The target is a B-like cyclin from Pentapetalae.

Target sequence: MIYTTIDTFYLTDQQLTNSPSRKDGIDEATETTLRIYGCDLIQESGILLRLPQAVIATAQVLFHRFYCKKSFAQFNVKKVAASCVWLASKLEENPRKARQVLIIFHRMECKRENLPMEYLDFYSKV

Starting nanobody, numbered sequentially along the chain: QVQLVESGGGLVQAEGSLRLSCLVSGDIFRDGTLGWYRQAPGKQREFVARIFHADITSYADSVRGRFTISKDNSKKTLYLQMGSLQPEDTAVYYCRLSDGKSYWGQGTQVTVSS

Computed backbone of the complex, before any changes:
């Protein structure tokens, strides 16, 4: 567990009151829900990619930092989570290829949304 | 090129219902955050509803409980089910997709008569 209802752990007072998400009309409860959802995606994908917990934790920190600077209204949680997993793996010297990460996120999306794997056409975007 | 095309607007009596649709061309439908905004005459454009995931949505206070946002990934279509409509809901309604960059539709007029 990296961030829960105490998701202000590494934020300044200024970031808490002037976050880009708050400016876009996203209330604190919704933002907390989105942060938990993104961290769950990172945790699940990290386990499936057989990444060490240290890498998973780094990815989750990167995810929270990203959304201190960017709004959930403007950047898709799934895409950001995938990017954070990939970047964390590279930073912690336990790299996974971008394609590897995207395939895992594709599988997770199909399972969670009960969609056929080929339906998402995810690989054509890489 | 990404295009957003709204439809389903029109004239309706107070307490009536309408369903707006927004068809998104291009392959970024799943990549973006989708929402509805509206602009009444003489007012600034305002947020109405946003969908992040099927179970994670956000609404302006003025429409909470009356409007429902949803999407159909297979049809690349965003929906807004509007119920219990009031004259104050009269506006041009815009579909928005954001993926770091914002894409807007041309809007669809909703007019609610008393």
């Amino acid at each position: 567990m990296i961030y829960t209802t105490i998701d202000t752990f590494y934020l300044t007072d200024q970031q808490l009151t002037n976050s880009p998400s708050r400016k876009d009309g996203i209330d604190e409860a919704t933002e907390t829900t989105l942060r938990i959802y993104g961290c769950d995606l990172i945790q699940e994908s990290g386990i499936l990619l057989r990444l060490p917990q240290a890498v998973i934790a780094t990815a989750q920190v990167l995810f929270h930092r990203f959304y201190c600077k960017k709004s959930f209204a403007q950047f898709n949680v799934k895409k950001v989570a995938a990017s954070c997993v990939w970047l964390a793996s590279k930073l912690e010297e336990n790299p996974r290829k971008a394609r590897q990460v995207l395939i895992i996120f594709h599988r997770m999306e199909c399972k969670r949304e009960n969609l056929p794997m080929e339906y998402l056409d995810f690989y054509s975007k890489v | 090129q990404v295009q957003l095309v709204e439809s389903g607007g029109g004239l309706v009596q107070a307490e009536g219902s309408l369903r707006l649709s927004c068809l998104v061309s291009g392959d970024i439908f799943r990549d973006g955050t989708l929402g509805w905004y509206r602009q009444a005459p003489g007012k600034q454009r305002e947020f109405v509803a946003r969908i992040f995931h099927a179970d994670i949505t956000s609404y302006a206070d003025s429409v909470r409980g009356r409007f429902t946002i949803s999407k159909d990934n297979s049809k690349k279509t965003l929906y807004l089910q509007m119920g219990s409509l009031q004259p104050e809901d009269t506006a041009v309604y815009y579909c928005r997709l954001s993926d770091g960059k914002s894409y807007w539709g041309q809007g669809t007029q909703v007019t609610v008569s008393s």

All structures and effects here are computed rather than measured, with each outcome drawn from a comparison of predicted interfaces.

## Round 1: Positions 30, 33 and 96

Q: Binder Arg30 forms salt bridges with target Glu109 and Glu113 and rests against Leu120. Binder Thr33 hydrogen-bonds to the target's Phe72 backbone and touches Ala73, while binder Arg96 grazes target Gln74. What do p.Arg30Lys, p.Thr33Ile and p.Arg96Ser do together?

A: Predicted affinity rises, and this becomes the working design. Lys30 keeps only the Glu109 bridge and Ser96 has no stable contact, but Ile33 lies against target Ala73, Gln74 and Phe75. Binder Asp31 also gains a salt bridge to target Lys79 and a backbone hydrogen bond to Asn76. A closer fit against this target loop may explain the gain, though this round cannot separate the mutations.

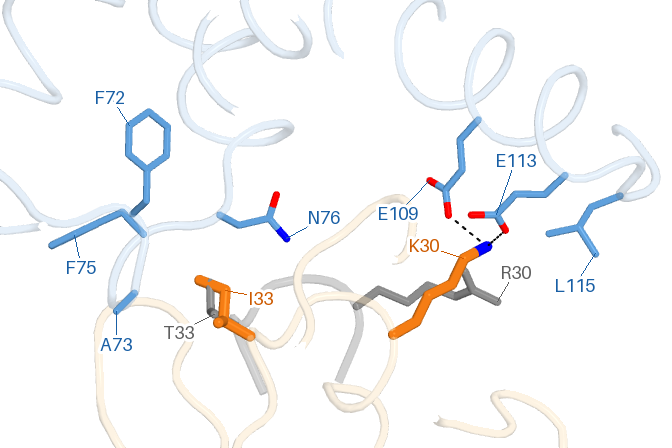
The p.Arg30Lys and p.Thr33Ile sites near target Ala73, Phe75, Glu109 and Glu113, with old side chains gray, new ones orange and target residues blue. Throughout, dashed lines are the polar contacts of just the one model drawn; the text goes by what most predictions agree on, which may be fewer bonds.

## Round 2: Lysine at 52

Q: Phe52, in the binder's CDR2, nestles against target Ile26, Leu34 and Phe72. How does p.Phe52Lys fare?

A: The predicted loss is large, and the variant cannot be placed reliably on the target. A charged side chain is probably costly to bury among these hydrophobic residues. Phe52 stays.

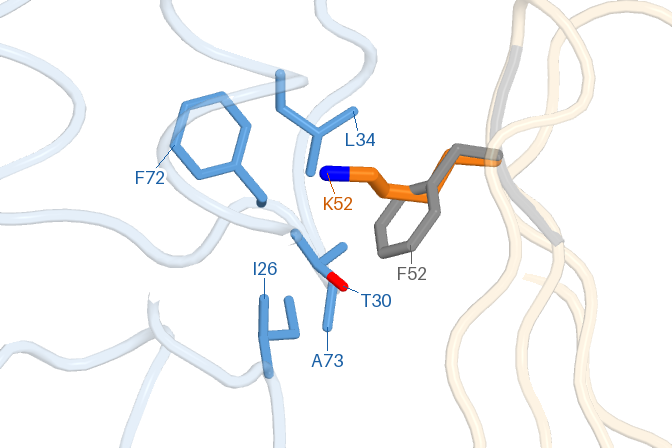
The p.Phe52Lys variant overlaid on the earlier pose, beside target Ile26, Leu34 and Phe72.

## Round 3: Leucine at 52

Q: What if p.Phe52Leu replaces the same ring with an aliphatic side chain facing target Ile26, Leu34 and Phe72?

A: This is predicted to weaken binding and is dropped. Leu52 reaches only Ile26, and binder Ile56 loses contact with target Thr33 and Tyr37. Hydrophobicity alone seems insufficient without the ring's breadth.

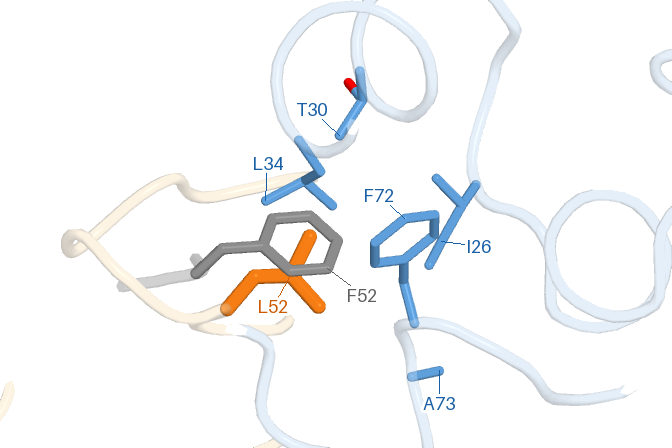
The p.Phe52Leu site with target Ile26, Leu34 and Phe72.

## Round 4: Valine at 57

Q: Binder Thr57, in CDR2, only brushes target Thr30. What follows from p.Thr57Val?

A: Predicted affinity is about the same, so Thr57 remains. Valine is just as peripheral, which probably explains why exchanging a hydroxyl for a methyl matters little.

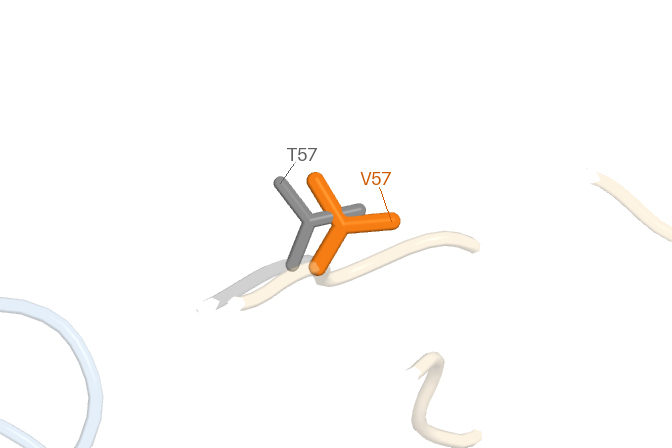
The p.Thr57Val site, with no target residue near enough to draw.

## Round 5: Positions 31, 33 and 52

Q: Binder Asp31 engages target Asn76 and Lys79, Ile33 lines the target's Ala73–Phe75 stretch, and Phe52 covers the hydrophobic patch. What comes of combining p.Asp31Gly, p.Ile33Phe and p.Phe52Tyr?

A: Predicted affinity falls sharply, and the set is discarded. No trustworthy binding arrangement emerges. Removing a salt bridge, crowding the loop or burying a hydroxyl could each contribute, but none is tested alone.

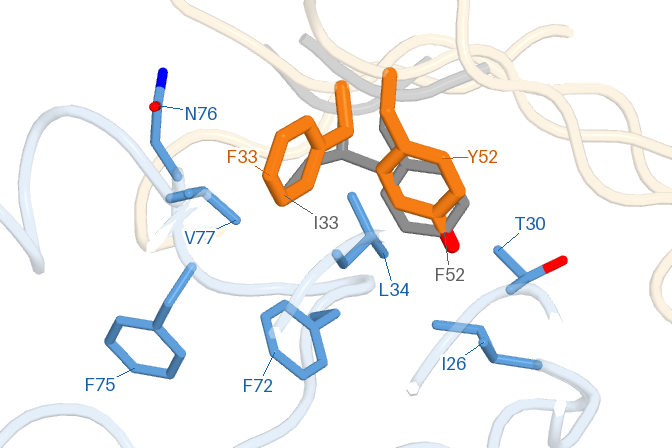
The p.Ile33Phe and p.Phe52Tyr sites with target Ile26, Leu34, Phe72 and Phe75.

## Round 6: Threonine at 33

Q: Ile33, in the binder's CDR1, contacts target Ala73, Gln74 and Phe75. What happens when p.Ile33Thr restores the starting residue?

A: There is a predicted loss, so Ile33 is retained. Threonine touches only Ala73. This reversal isolates one mutation from round 1 and suggests that isoleucine's larger nonpolar surface helps it cover the loop.

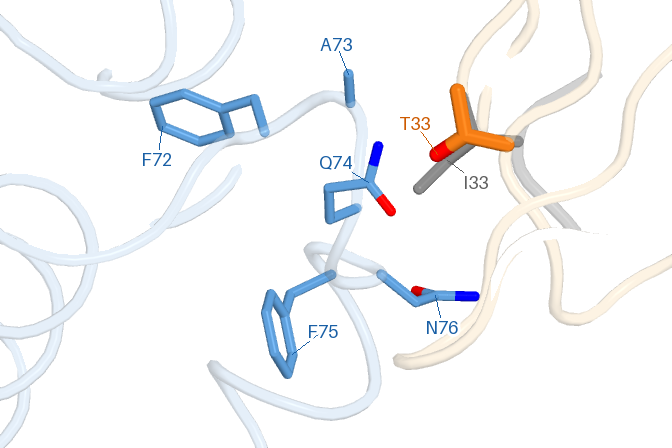
The p.Ile33Thr site along target Phe72 through Asn76.

## Round 7: Positions 53, 100 and 102

Q: Binder His53 leans on target Lys78. In CDR3, Gly100 makes a backbone-to-backbone hydrogen bond with target Gln74, to which binder Ser102 also hydrogen-bonds. How do p.His53Lys, p.Gly100Leu and p.Ser102Asn change things?

A: Together they are predicted to weaken binding, and none is kept. Lys53 touches target Tyr37 and pairs with Glu109, but sits near the positive Lys78. Both hydrogen bonds to Gln74 disappear, as does binder Asp31's bridge to target Lys79. These costs plausibly outweigh the new ion pair.

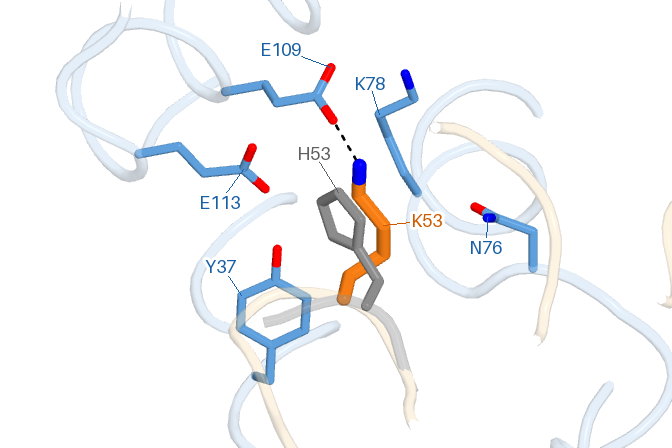
The p.His53Lys site with target Tyr37, Lys78 and Glu109.

## Round 8: Leucine at 33

Q: Binder Ile33 lies along target Ala73, Gln74 and Phe75. What is the effect of its isomer, through p.Ile33Leu?

A: Predicted affinity falls, and isoleucine stays. Leu33 trades Ala73 for target Asn76, while the binder loses Asp31's salt bridge and the contacts of Ser98 and Gly100 with Gln74. Moving the side chain's branch point appears to unsettle neighbouring interactions.

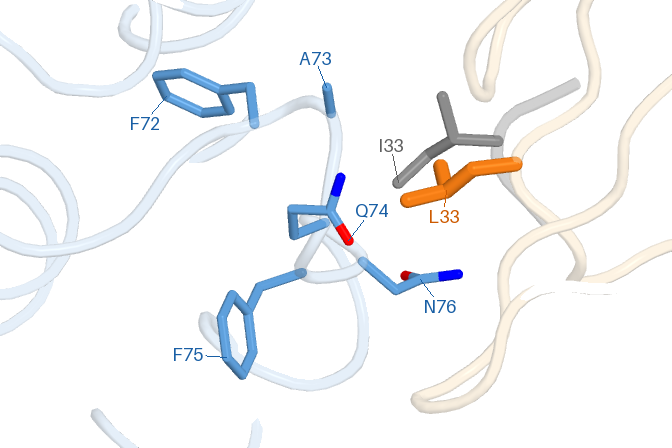
The p.Ile33Leu site beside target Ala73, Gln74, Phe75 and Asn76.

## Round 9: Aspartate at 57

Q: Binder Thr57 has only glancing contact with target Thr30. What does a negative charge, from p.Thr57Asp, do here?

A: Predicted binding is essentially unchanged, and the working design stands. Asp57 also just skims Thr30. As with valine, the side chain seems to lie outside the main interface.

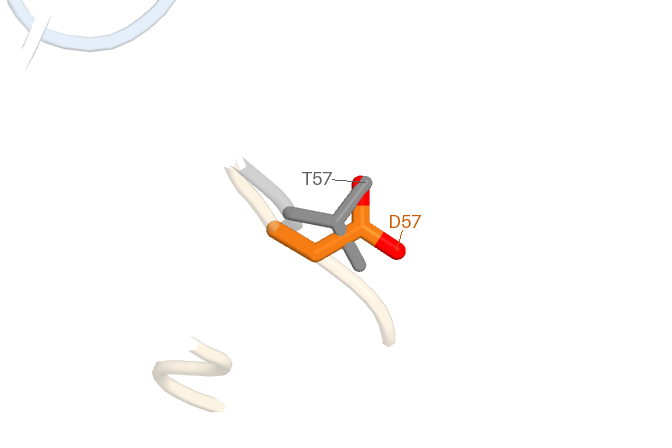
The p.Thr57Asp site, with no target residue within drawing range.

## Round 10: Glycine at 52

Q: Binder Phe52 spans target Ile26, Leu34 and Phe72. What results from p.Phe52Gly?

A: A large predicted loss rules it out. Gly52 makes no lasting contact, and binder Ile56 lets go of target Thr33. A new hydrogen bond from binder His53 to target Tyr37 apparently cannot make up for leaving the hydrophobic patch uncovered.

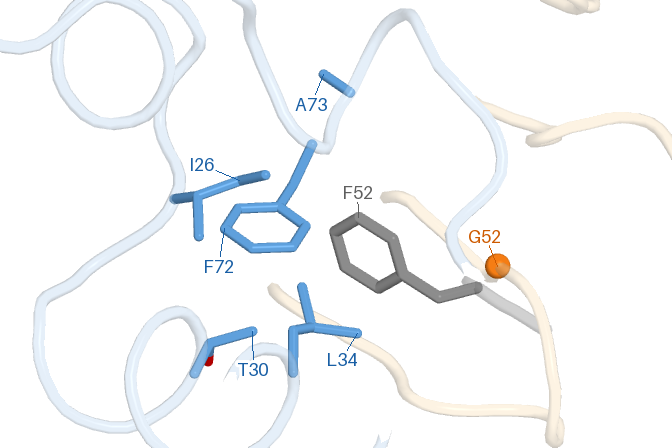
The p.Phe52Gly site facing target Ile26, Leu34 and Phe72.

## Round 11: Asparagine at 58

Q: Ser58, in the binder's CDR2, sits against target Thr30. How does the design respond to p.Ser58Asn?

A: The mutation is predicted to strengthen binding and joins the working design. Asn58 keeps Thr30, adds contact with target Ile26 and hydrogen-bonds to the target's Gly25 backbone. Its longer amide side chain probably reaches a loop that serine engages less readily.

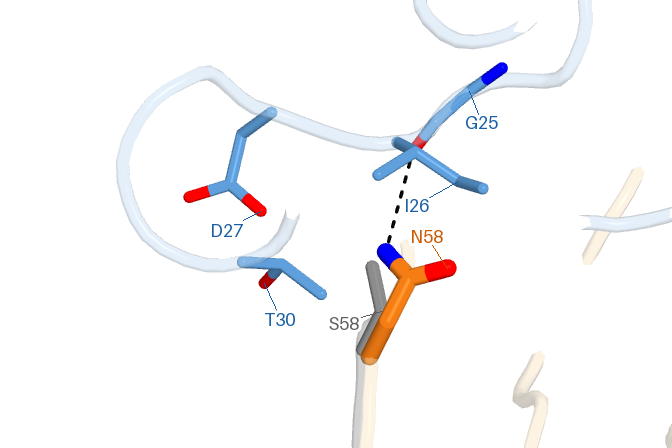
The p.Ser58Asn site with target Gly25, Ile26, Asp27 and Thr30.

## Round 12: Glutamine at 53

Q: Binder His53, in CDR2, now makes only faint contact with target Tyr37, Lys78, Glu109 and Glu113. What does p.His53Gln bring?

A: It brings a predicted gain and is carried forward. Gln53 settles against target Asn76 and Lys78. A flexible, neutral amide may fit this polar surface better than a rigid ring, without the like charge that lysine places near Lys78.

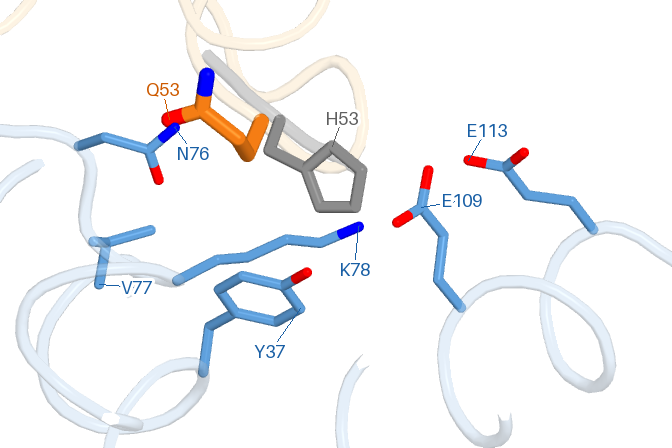
The p.His53Gln site with target Tyr37, Asn76, Lys78 and Glu109.

## Round 13: Positions 31, 54 and 56

Q: Binder Asp31 holds target Asn76 and Lys79. In CDR2, Ala54 touches target Tyr37, and Ile56 meets the target helix at Thr33, Leu34 and Tyr37. What happens with p.Asp31Glu, p.Ala54Tyr and p.Ile56Leu?

A: Predicted affinity falls, so all three are set aside. Glu31 preserves aspartate's contacts and Tyr54 adds target Arg112, but Leu56 loses Tyr37. Binder Gln53 also parts from target Asn76 and Lys78, and Asn58 from target Thr30. CDR2 may sit less snugly, though no single mutation can be blamed.

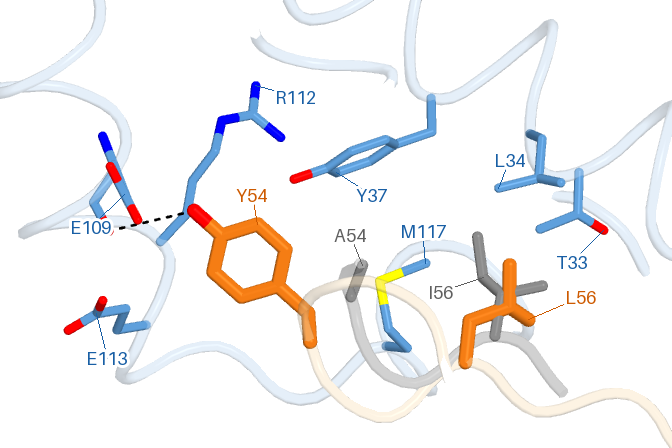
The p.Ile56Leu and p.Ala54Tyr sites with target Thr33, Leu34, Tyr37 and Arg112.

## Round 14: Positions 50, 99 and 102

Q: Binder Arg50 hydrogen-bonds to the target's Asp24 backbone and touches Ala73. In CDR3, Asp99 rests on and pairs with target Lys79, and Ser102 hydrogen-bonds to target Gln74. How do p.Arg50Ile, p.Asp99Glu and p.Ser102Gly fare?

A: The combination gives a predicted loss and is not adopted. Ile50 retains Ala73 but cannot hydrogen-bond through its side chain, Glu99 keeps only the salt bridge, and Gly102 has no stable contact. The missing interactions likely outweigh binder Asn58's new hydrogen bonds to target Asp27 and Thr30.

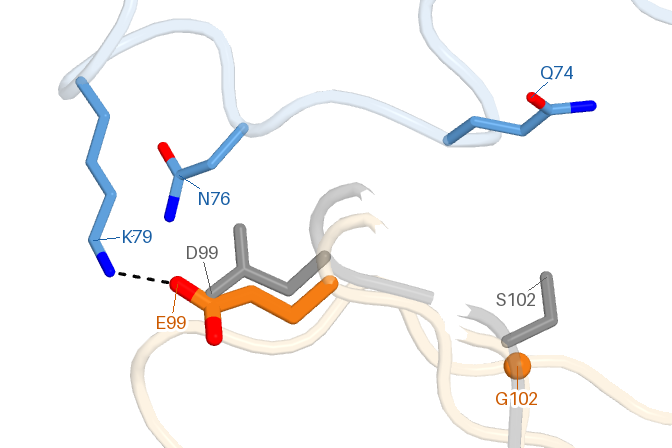
The p.Asp99Glu and p.Ser102Gly sites with target Gln74, Asn76 and Lys79.

## Round 15: Positions 27, 54 and 98

Q: Binder Asp27 grazes target Lys125, Ala54 touches target Tyr37, and Ser98 rests against target Gln74. What is the result of p.Asp27Phe, p.Ala54Tyr and p.Ser98Gly?

A: They are predicted to weaken binding, leaving the working design as it is. Phe27 finds no steady partner, Tyr54 adds target Glu113, and Gly98 scarcely reaches the loop. Despite some new contacts elsewhere, binder Asp99 loses its salt bridge to target Lys79, a possible cause. Tyr54 appears in two predicted losses but never alone, so its own effect is uncertain.

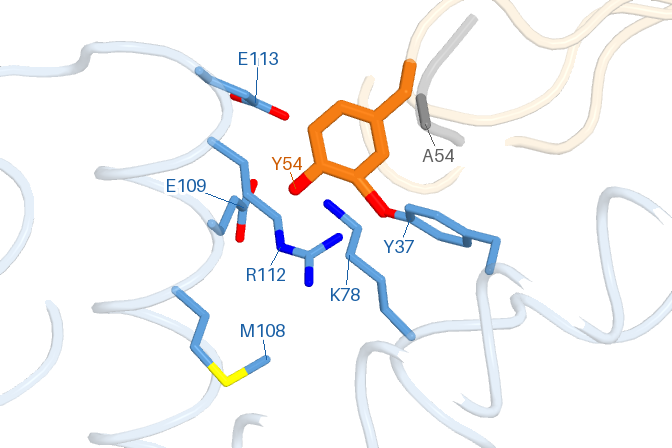
The p.Ala54Tyr site with target Tyr37, Arg112 and Glu113.

## Round 16: Position 33 in a new context

Q: With Asn58 and Gln53 in place, binder Ile33 contacts target Ala73 and Phe75. What does p.Ile33Leu do now?

A: Predicted affinity falls steeply, and Ile33 remains. Leucine adds target Gln74 and Asn76, yet binder Asp31 again loses its salt bridge, while Gln53 leaves Asn76 and Ser98 leaves Gln74. Broader contact at one position seems to come at its neighbours' expense.

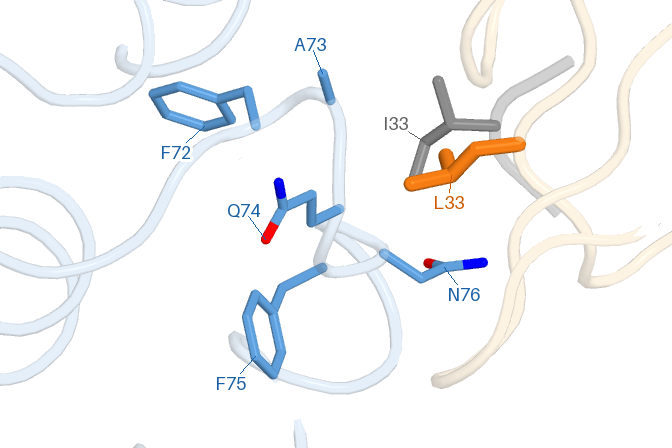
The p.Ile33Leu site along target Phe72 through Asn76.

## Round 17: Position 52 in a new context

Q: Binder Phe52 still covers target Ile26, Leu34 and Phe72. How does p.Phe52Leu fare in the updated CDR2?

A: It again produces a predicted loss and is rejected. Leu52 holds only Ile26. Some contacts form elsewhere, but binder Gln53, Ile56 and Asn58 lose target Lys78, Tyr37 and Ile26, respectively. The ring probably both fills the patch and positions the rest of CDR2.

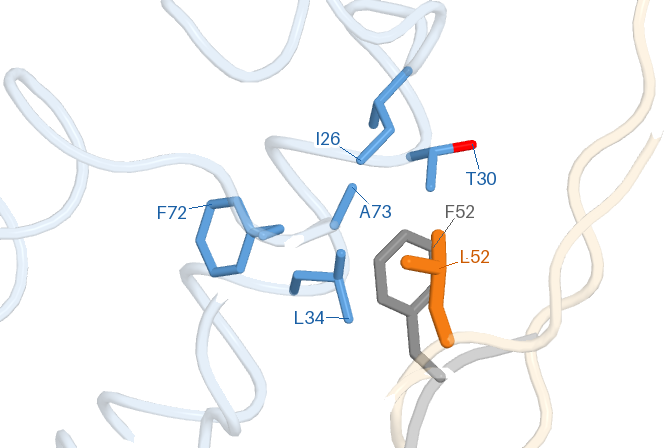
The p.Phe52Leu site beside target Ile26, Leu34 and Phe72.

## What this target favors

The best design carries p.Arg30Lys, p.Thr33Ile, p.His53Gln, p.Ser58Asn and p.Arg96Ser. Its predicted gain over the start is large, and its interface is modelled with confidence.

Its sequence: QVQLVESGGGLVQAEGSLRLSCLVSGDIFKDGILGWYRQAPGKQREFVARIFQADITNYADSVRGRFTISKDNSKKTLYLQMGSLQPEDTAVYYCSLSDGKSYWGQGTQVTVSS

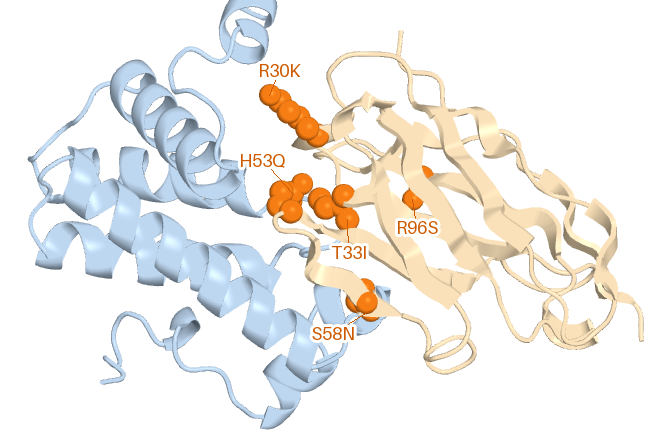
The whole final complex, with the target pale blue, the binder pale orange and side chains that differ from the start as orange spheres.

The predictions favor two precisely shaped hydrophobic residues on the binder: phenylalanine at 52 over target Ile26, Leu34 and Phe72, and isoleucine at 33 against target Ala73 and Phe75. Around them, they favor neutral amides, with glutamine at 53 beside target Asn76 and Lys78, and asparagine at 58 reaching the target's Gly25 backbone.

The favored design also pairs acidic residues at 31 and 99 with target Lys79, sets Ile56 against the target helix, bonds Arg50 to the target's Asp24 backbone, and surrounds target Gln74 with small residues at 98, 100 and 102. These positions change only in combinations, so their individual requirements are less certain.

The predictions argue against shrinking or charging binder position 52, placing leucine or threonine at 33, and adding contacts at the cost of the salt bridges to target Lys79. Binder position 57 accepts valine or aspartate with little predicted effect.